Substitutions in a minibinder against Tn3 resolvase

The target was the bacterial transposon Tn3 resolvase.

Target sequence: MRLFGYARVSTSQQSLDLQVRALKDAGVKANRIFTDKASGSSTDREGLDLLRMKVEEGDVILVKKLDRLGRDTADMIQLIKEFDAQGVAVRFIDDGISTDGDMGQMVVTALLQS

Starting minibinder sequence: SIAQEVERTKDMVALLKEILPNLIRDYGEFAARASPGAARKAGRYMGKVIRWFKRKLPETEALLKRKEAALAIELAKN

Structure prediction before any mutation:
């Protein structure tokens, strides 16, 4: 099991630094933290695309909050589905929500039925 | 385009309206078969998830109204 981190902001470097700090405090190695700043182009997702290429079955992605994964709720749900299909768990630190374990899989099942 | 953004936002509203009943149903089915302690633990967890999505739905509906207004202004220019 490897821990990965993902952080995203629209403009604020201070907000990005706070997310990265939270991920490090949760035990994510610095070289496994991927970040993006939103500008509305495909190059704005370079961090997420690299993360998607590196994760493997059994890995866990930590994100500070639900709204930091993807650009909107539909994107977030699609990403959760894709990671679940790969056997990759996602954990949202502040929300206390995850996709692994019995409770997490109940959530994933509801998302898959949509 | 503004029109594409309106359609994407409509799709997000529809998605949220499907997810909420699914979450409630799945919890209800689990709770009907679980011990009282397991049902309470699952209920606290699912409550957080359901509250997040319940908050997100009206936010997304408000966003849709703003994008529809922007589209109407854009179309009126012609």
């Amino acid at each position: 099991m490897r821990l990965f981190g993902y952080a995203r902001v629209s403009t604020s470097q201070q907000s990005l630094d706070l997310q990265v700090r939270a991920l490090k405090d949760a035990g994510v190695k610095a070289n496994r933290i991927f970040t993006d700043k939103a500008s509305g182009s495909s190059t704005d997702r370079e961090g997420l695309d690299l993360l998607r290429m590196k994760v493997e079955e059994g890995d866990v992605i930590l994100v500070k909050k639900l709204d930091r994964l993807g650009r909107d709720t539909a994107d977030m749900i699609q990403l959760i589905k894709e990671f679940d299909a790969q056997g990759v768990a996602v954990r949202f630190i502040d929300d206390g929500i995850s996709t692994d374990g019995d409770m997490g899989q109940m959530v994933v099942t509801a998302l898959l039925q949509s | 385009s503004i029109a594409q953004e309106v359609e994407r936002t409509k799709d997000m509203v529809a998605l949220l309206k499907e997810i909420l009943p699914n979450l409630i149903r799945d919890y209800g089915e689990f709770a009907a078969r679980a011990s009282p302690g397991a049902a309470r633990k699952a209920g606290r967890y699912m409550g957080k998830v359901i509250r997040w999505f319940k908050r997100k739905l009206p936010e997304t509906e408000a966003l849709l109204k703003r994008k529809e207004a922007a589209l109407a202004i854009e179309l009126a220019k012609n």

All structures and outcomes here were computed predictions, not laboratory measurements.

The first design carried V49M, at a valine in binder helix 2 that lay against target I97 and V107. Predicted affinity fell, so the starting design remained the parent. Methionine reached the same two residues, but nearby contacts shifted and binder K48 lost its hydrogen bond to the target G96 backbone. The longer side chain probably crowded the site.

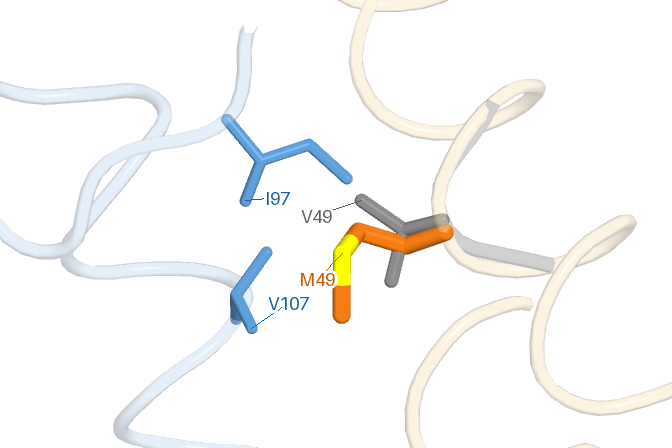
V49M beside target I97 and V107, with the old side chain in gray, the new one in orange and target residues in blue. Throughout, dashed lines are the polar contacts of just the one model drawn; the text goes by what most predictions agree on, which may be fewer bonds.

K77N replaced a lysine near the end of helix 2 that had no lasting contact with the target. The predicted effect was neutral, and the parent was kept. Asparagine made no lasting contact either, as expected outside the interface.

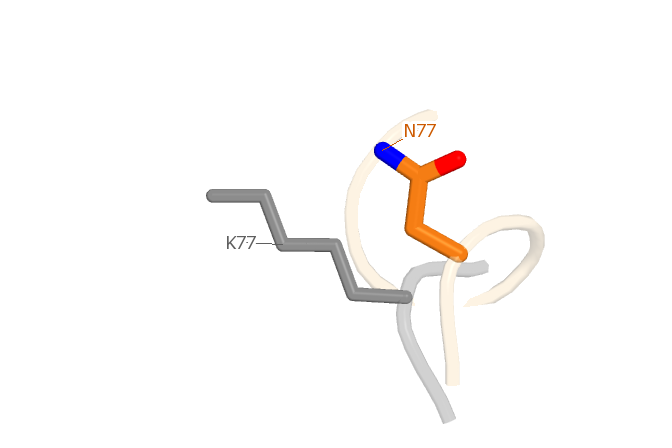
K77N, with no target residue near enough to draw.

A42L enlarged a helix 2 alanine that rested on target M103. This design scored far below the parent. It could not be placed on the target with confidence, so its contacts were unknown, although leucine may have been too large for the space.

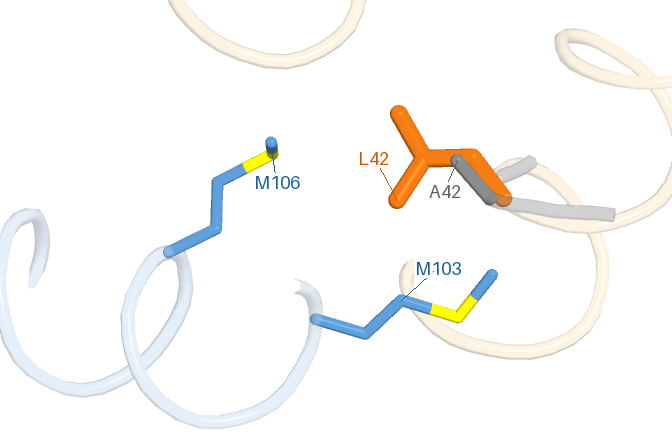
A42L with target M103 and M106.

In helix 1, N22S shortened an asparagine that touched target A110 and hydrogen-bonded to its backbone. The design was predicted to bind more weakly. Serine bonded to target Q113 instead, which apparently did not make up for losing both interactions with A110.

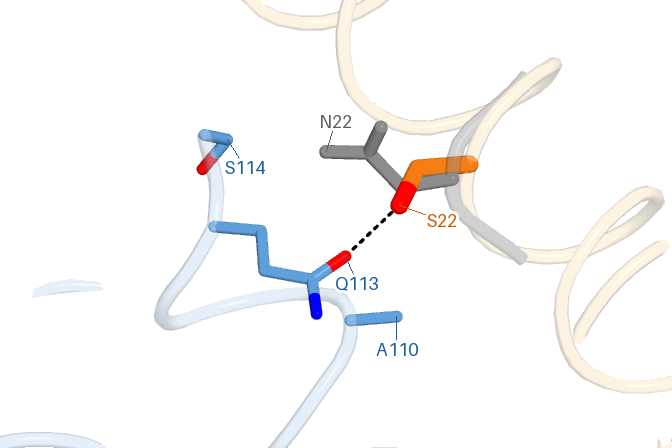
N22S near target A110, Q113 and S114.

One helical turn along, D26V replaced an aspartate that also hydrogen-bonded to the target A110 backbone. Predicted affinity rose sharply, and this design became the parent. Valine nestled against target M106 and A110, while binder K41 picked up target M103. This nonpolar patch probably suited valine better than a carboxylate, which is costly to remove from water.

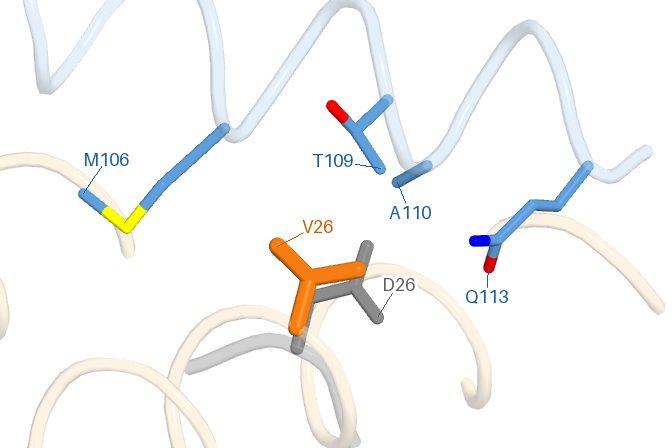
D26V with target M106, T109, A110 and Q113.

Y45I removed a helix 2 tyrosine that covered target I97, M103 and G104 and hydrogen-bonded to the target S98 backbone. The substitution was predicted to impair binding severely. Isoleucine kept only M103, and binder K48 lost its bond to target G96, though binder E18 now met target S114. A short, branched side chain likely could not cover the surface that the ring had.

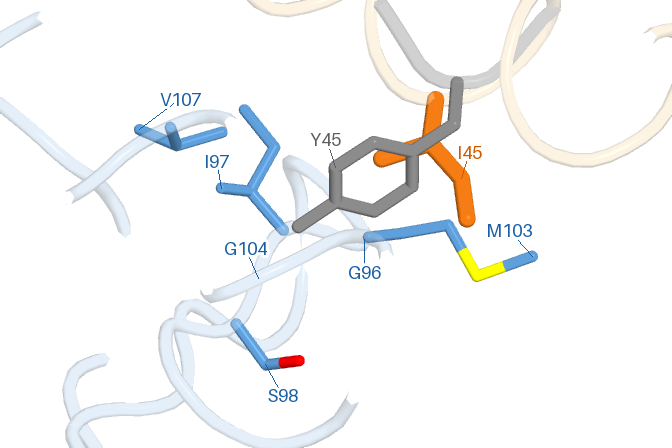
Y45I with target I97, S98, M103 and G104 among the residues drawn.

A42R put arginine in place of the helix 2 alanine, which in this parent only grazed target M103 and M106. The predicted effect was strongly negative. Arginine contacted both methionines and formed a salt bridge with target D102, so added contacts did not guarantee a better design. Together with A42L, this suggested that the position needed a small residue.

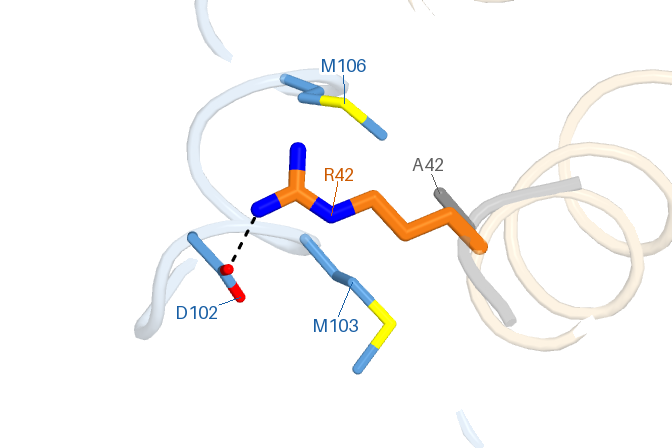
A42R beside target D102, M103 and M106.

I19V/Y45F changed both helices. The isoleucine had touched target I77 and L111, and the tyrosine target I97, M103, G104 and the S98 backbone. The pair was predicted to bind more tightly and was carried forward. Valine kept only L111, while phenylalanine lost the hydrogen bond, retained the ring's packing and added target V107. Binder F53 also gained target M76. Neither substitution could be credited alone, but the contrast with Y45I suggested that the ring mattered more than its hydroxyl.

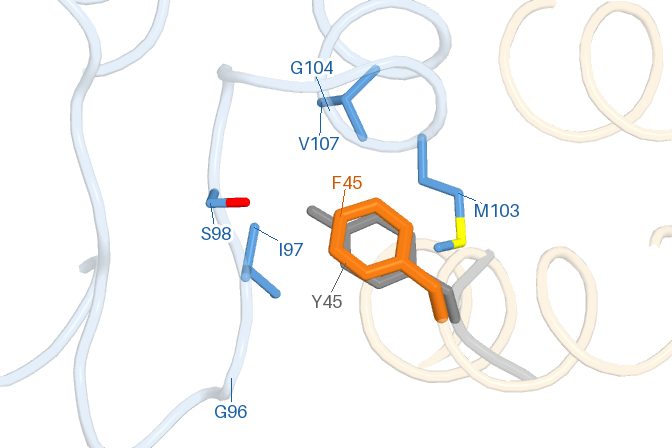
Y45F with nearby target residues, including I97, M103, G104 and V107.

R8K/V49M altered a helix 1 arginine, salt-bridged to target D72 and close to the like-charged target R71, along with the valine against target I97 and V107. The design scored below the parent. Lysine held no stable contact, while methionine additionally reached target L66. The earlier V49M result made crowding a plausible cause, though the lost salt bridge may have contributed.

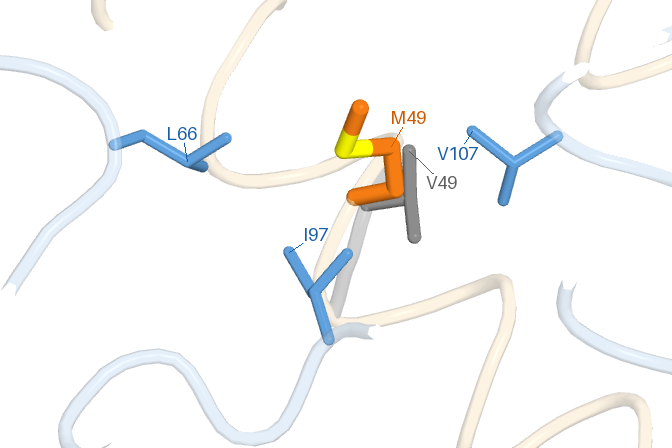
V49M with target L66, I97 and V107.

L23V trimmed a helix 1 leucine that leaned on target A110. Predicted affinity hardly moved, and the parent stayed. Valine still met A110, suggesting that the smaller nonpolar residue was enough.

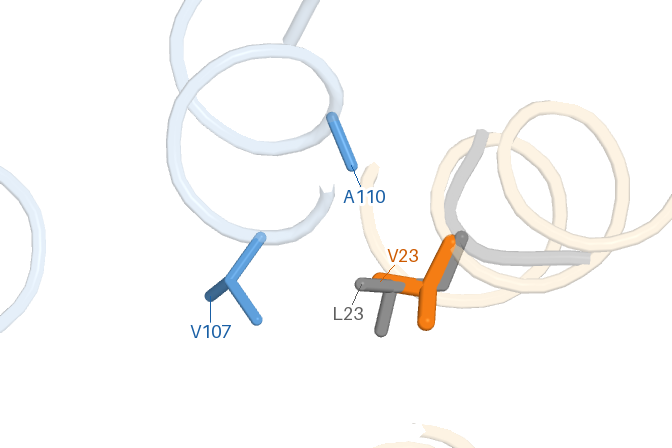
L23V near target V107 and A110.

R8E/E18R reversed two charges in helix 1, at the arginine paired with target D72 and a glutamate lying against target S114. The design scored about level with the parent and was not adopted. Binder E8 formed a salt bridge with target R71, while binder R18 only brushed S114. With opposite charges side by side, the target seemed able to partner either sign at binder position 8.

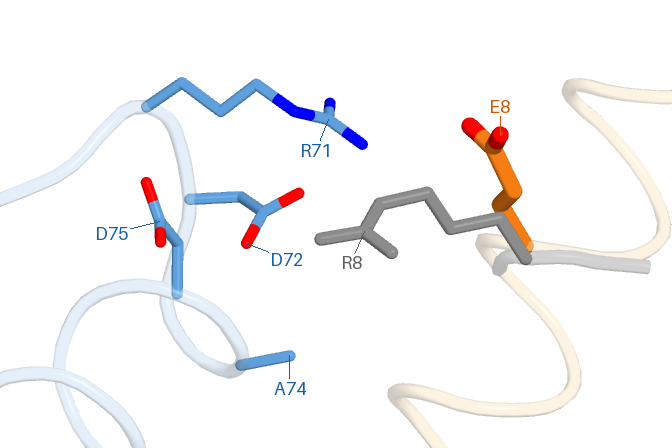
R8E with target R71, D72, A74 and D75.

V49F introduced a ring where the helix 2 valine met target I97 and V107. Predicted affinity dropped. Phenylalanine kept both contacts and added target L66 and L111. As with methionine, the extra bulk may have kept the helix from settling comfortably.

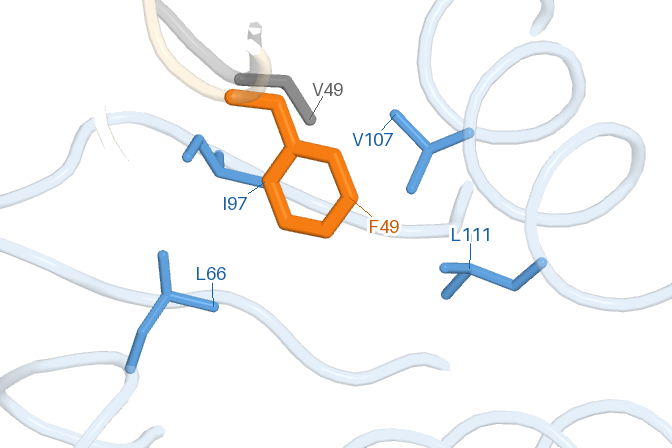
V49F among target L66, I97, V107 and L111.

K41I replaced a helix 2 lysine that lay along target M103. Predicted binding was essentially unchanged, so lysine was retained. Isoleucine made the same contact, which probably relied on side-chain carbons rather than charge.

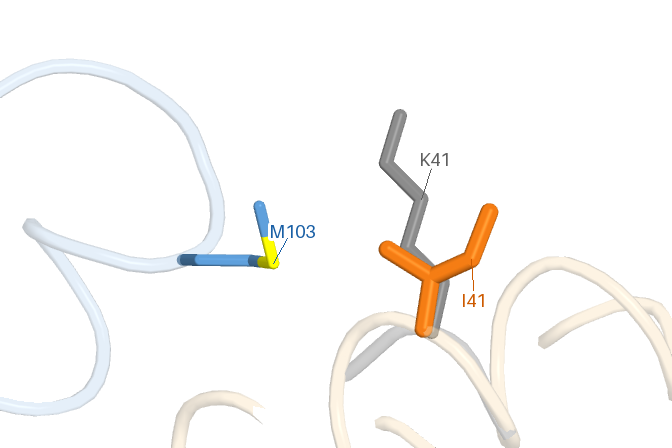
K41I beside target M103.

K48L changed another helix 2 lysine, this one only skimming target D95, G96 and I97. The design scored much like the parent, which was kept. Leucine stayed just as peripheral, apparently finding little surface to bury.

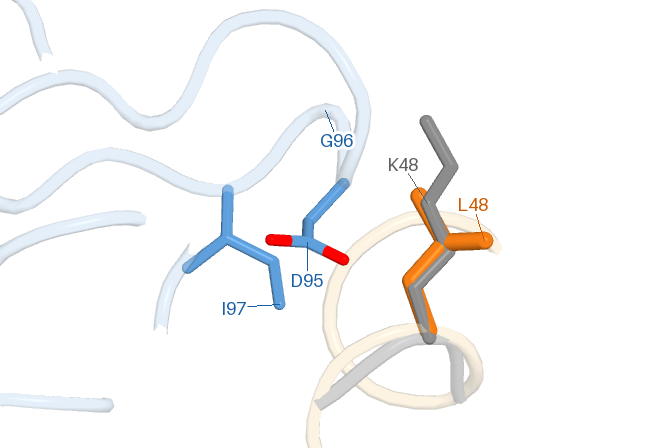
K48L near target D95, G96 and I97.

M12I exchanged a helix 1 methionine that sat against target D72 and A74. It was predicted to improve binding and gave the next parent. Isoleucine touched the same residues, and binder W52 lost contact with target T73, so the contacts did not explain the gain. A less flexible side chain may have cost less to hold in place.

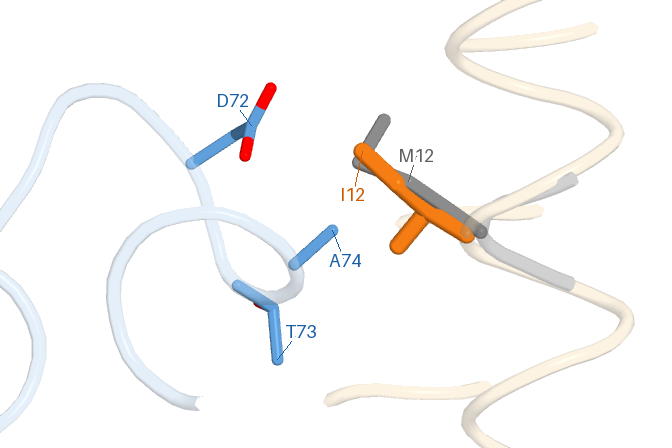
M12I with target D72, T73 and A74.

V19Y enlarged the helix 1 valine that contacted target L111. The predicted effect was negative. Tyrosine lay against target I77 and L111 and hydrogen-bonded to target K81 and the L111 backbone. However, binder L15 and N22 lost their hold on target S114, and binder F53 left target M76. Fitting the ring may have cost more than the new contacts returned.

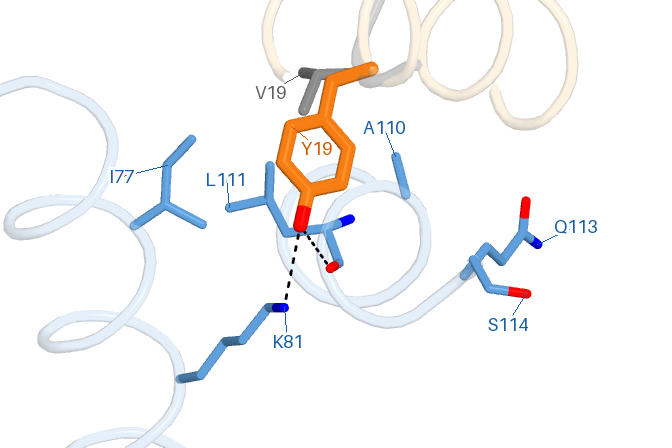
V19Y with surrounding target residues, including I77, K81, L111 and S114.

V19Y/F30V combined that replacement of the valine on target L111 with the shortening of a helix 1 phenylalanine on target M106. Predicted affinity fell steeply. Tyrosine contacted target I77, K81, L111 and S114, and binder V30 still reached M106, but binder L15 lost I77 and S114. The drop exceeded that of V19Y alone, suggesting that the F30 ring mattered, at least in this background.

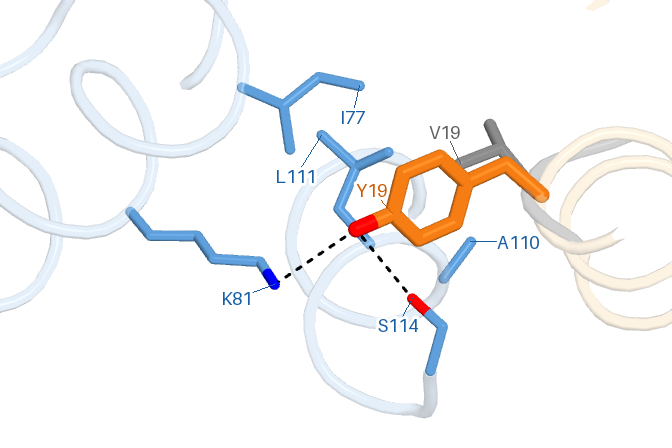
V19Y with target I77, K81, A110, L111 and S114.

R8N/V49K replaced the arginine bridged to target D72 and the valine against target I97 and V107. The design was predicted to bind far more weakly. No reliable arrangement of the complex emerged, so contacts could not be read. Burying lysine's charge in a nonpolar site was a likely cause, but neither substitution was tried alone.

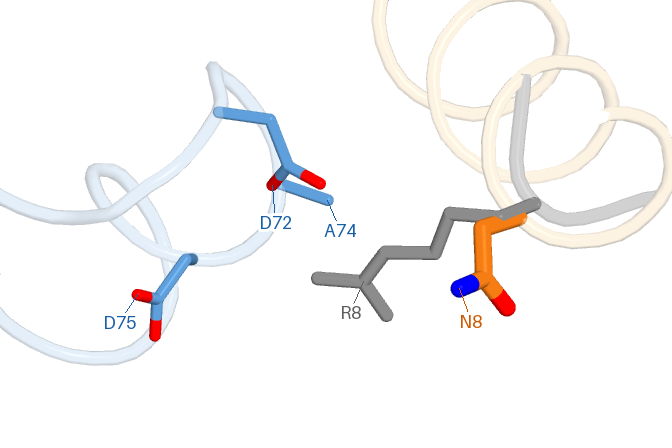
R8N, overlaid on the parent's pose, near target D72, A74 and D75.

The best design overall carried M12I/I19V/D26V/Y45F. It scored far above the start, and its interface was predicted with confidence.

Final sequence: SIAQEVERTKDIVALLKEVLPNLIRVYGEFAARASPGAARKAGRFMGKVIRWFKRKLPETEALLKRKEAALAIELAKN

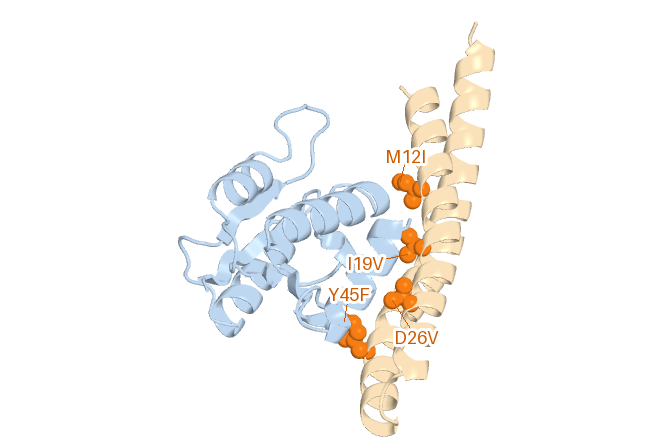
The final complex, with the target in pale blue, the binder in pale orange and side chains that differ from the start as orange spheres.

The predictions favored two binder helices presenting a mostly nonpolar face with closely matched side-chain sizes. On helix 1, the clearest preference was for valine over aspartate at 26, against target M106 and A110. Isoleucine was preferred to methionine at 12, a compact aliphatic residue to tyrosine at 19, asparagine to serine at 22, and probably phenylalanine to valine at 30. On helix 2, the predictions favored a small residue at 42, an aromatic ring at 45 over target I97 and M103, and valine at 49. Binder L15, R25, M46, W52 and F53 also contacted the target but were never varied.

Binder positions 23, 41, 48 and 77 tolerated the substitutions tried, as did 8 and 18 when their charges were reversed together. The changes to avoid were extra bulk at 19, 42 or 49, loss of the ring at 45, and probably a charge at 49. Several larger residues added contacts yet lowered predicted affinity, so fit appeared to matter more than reach.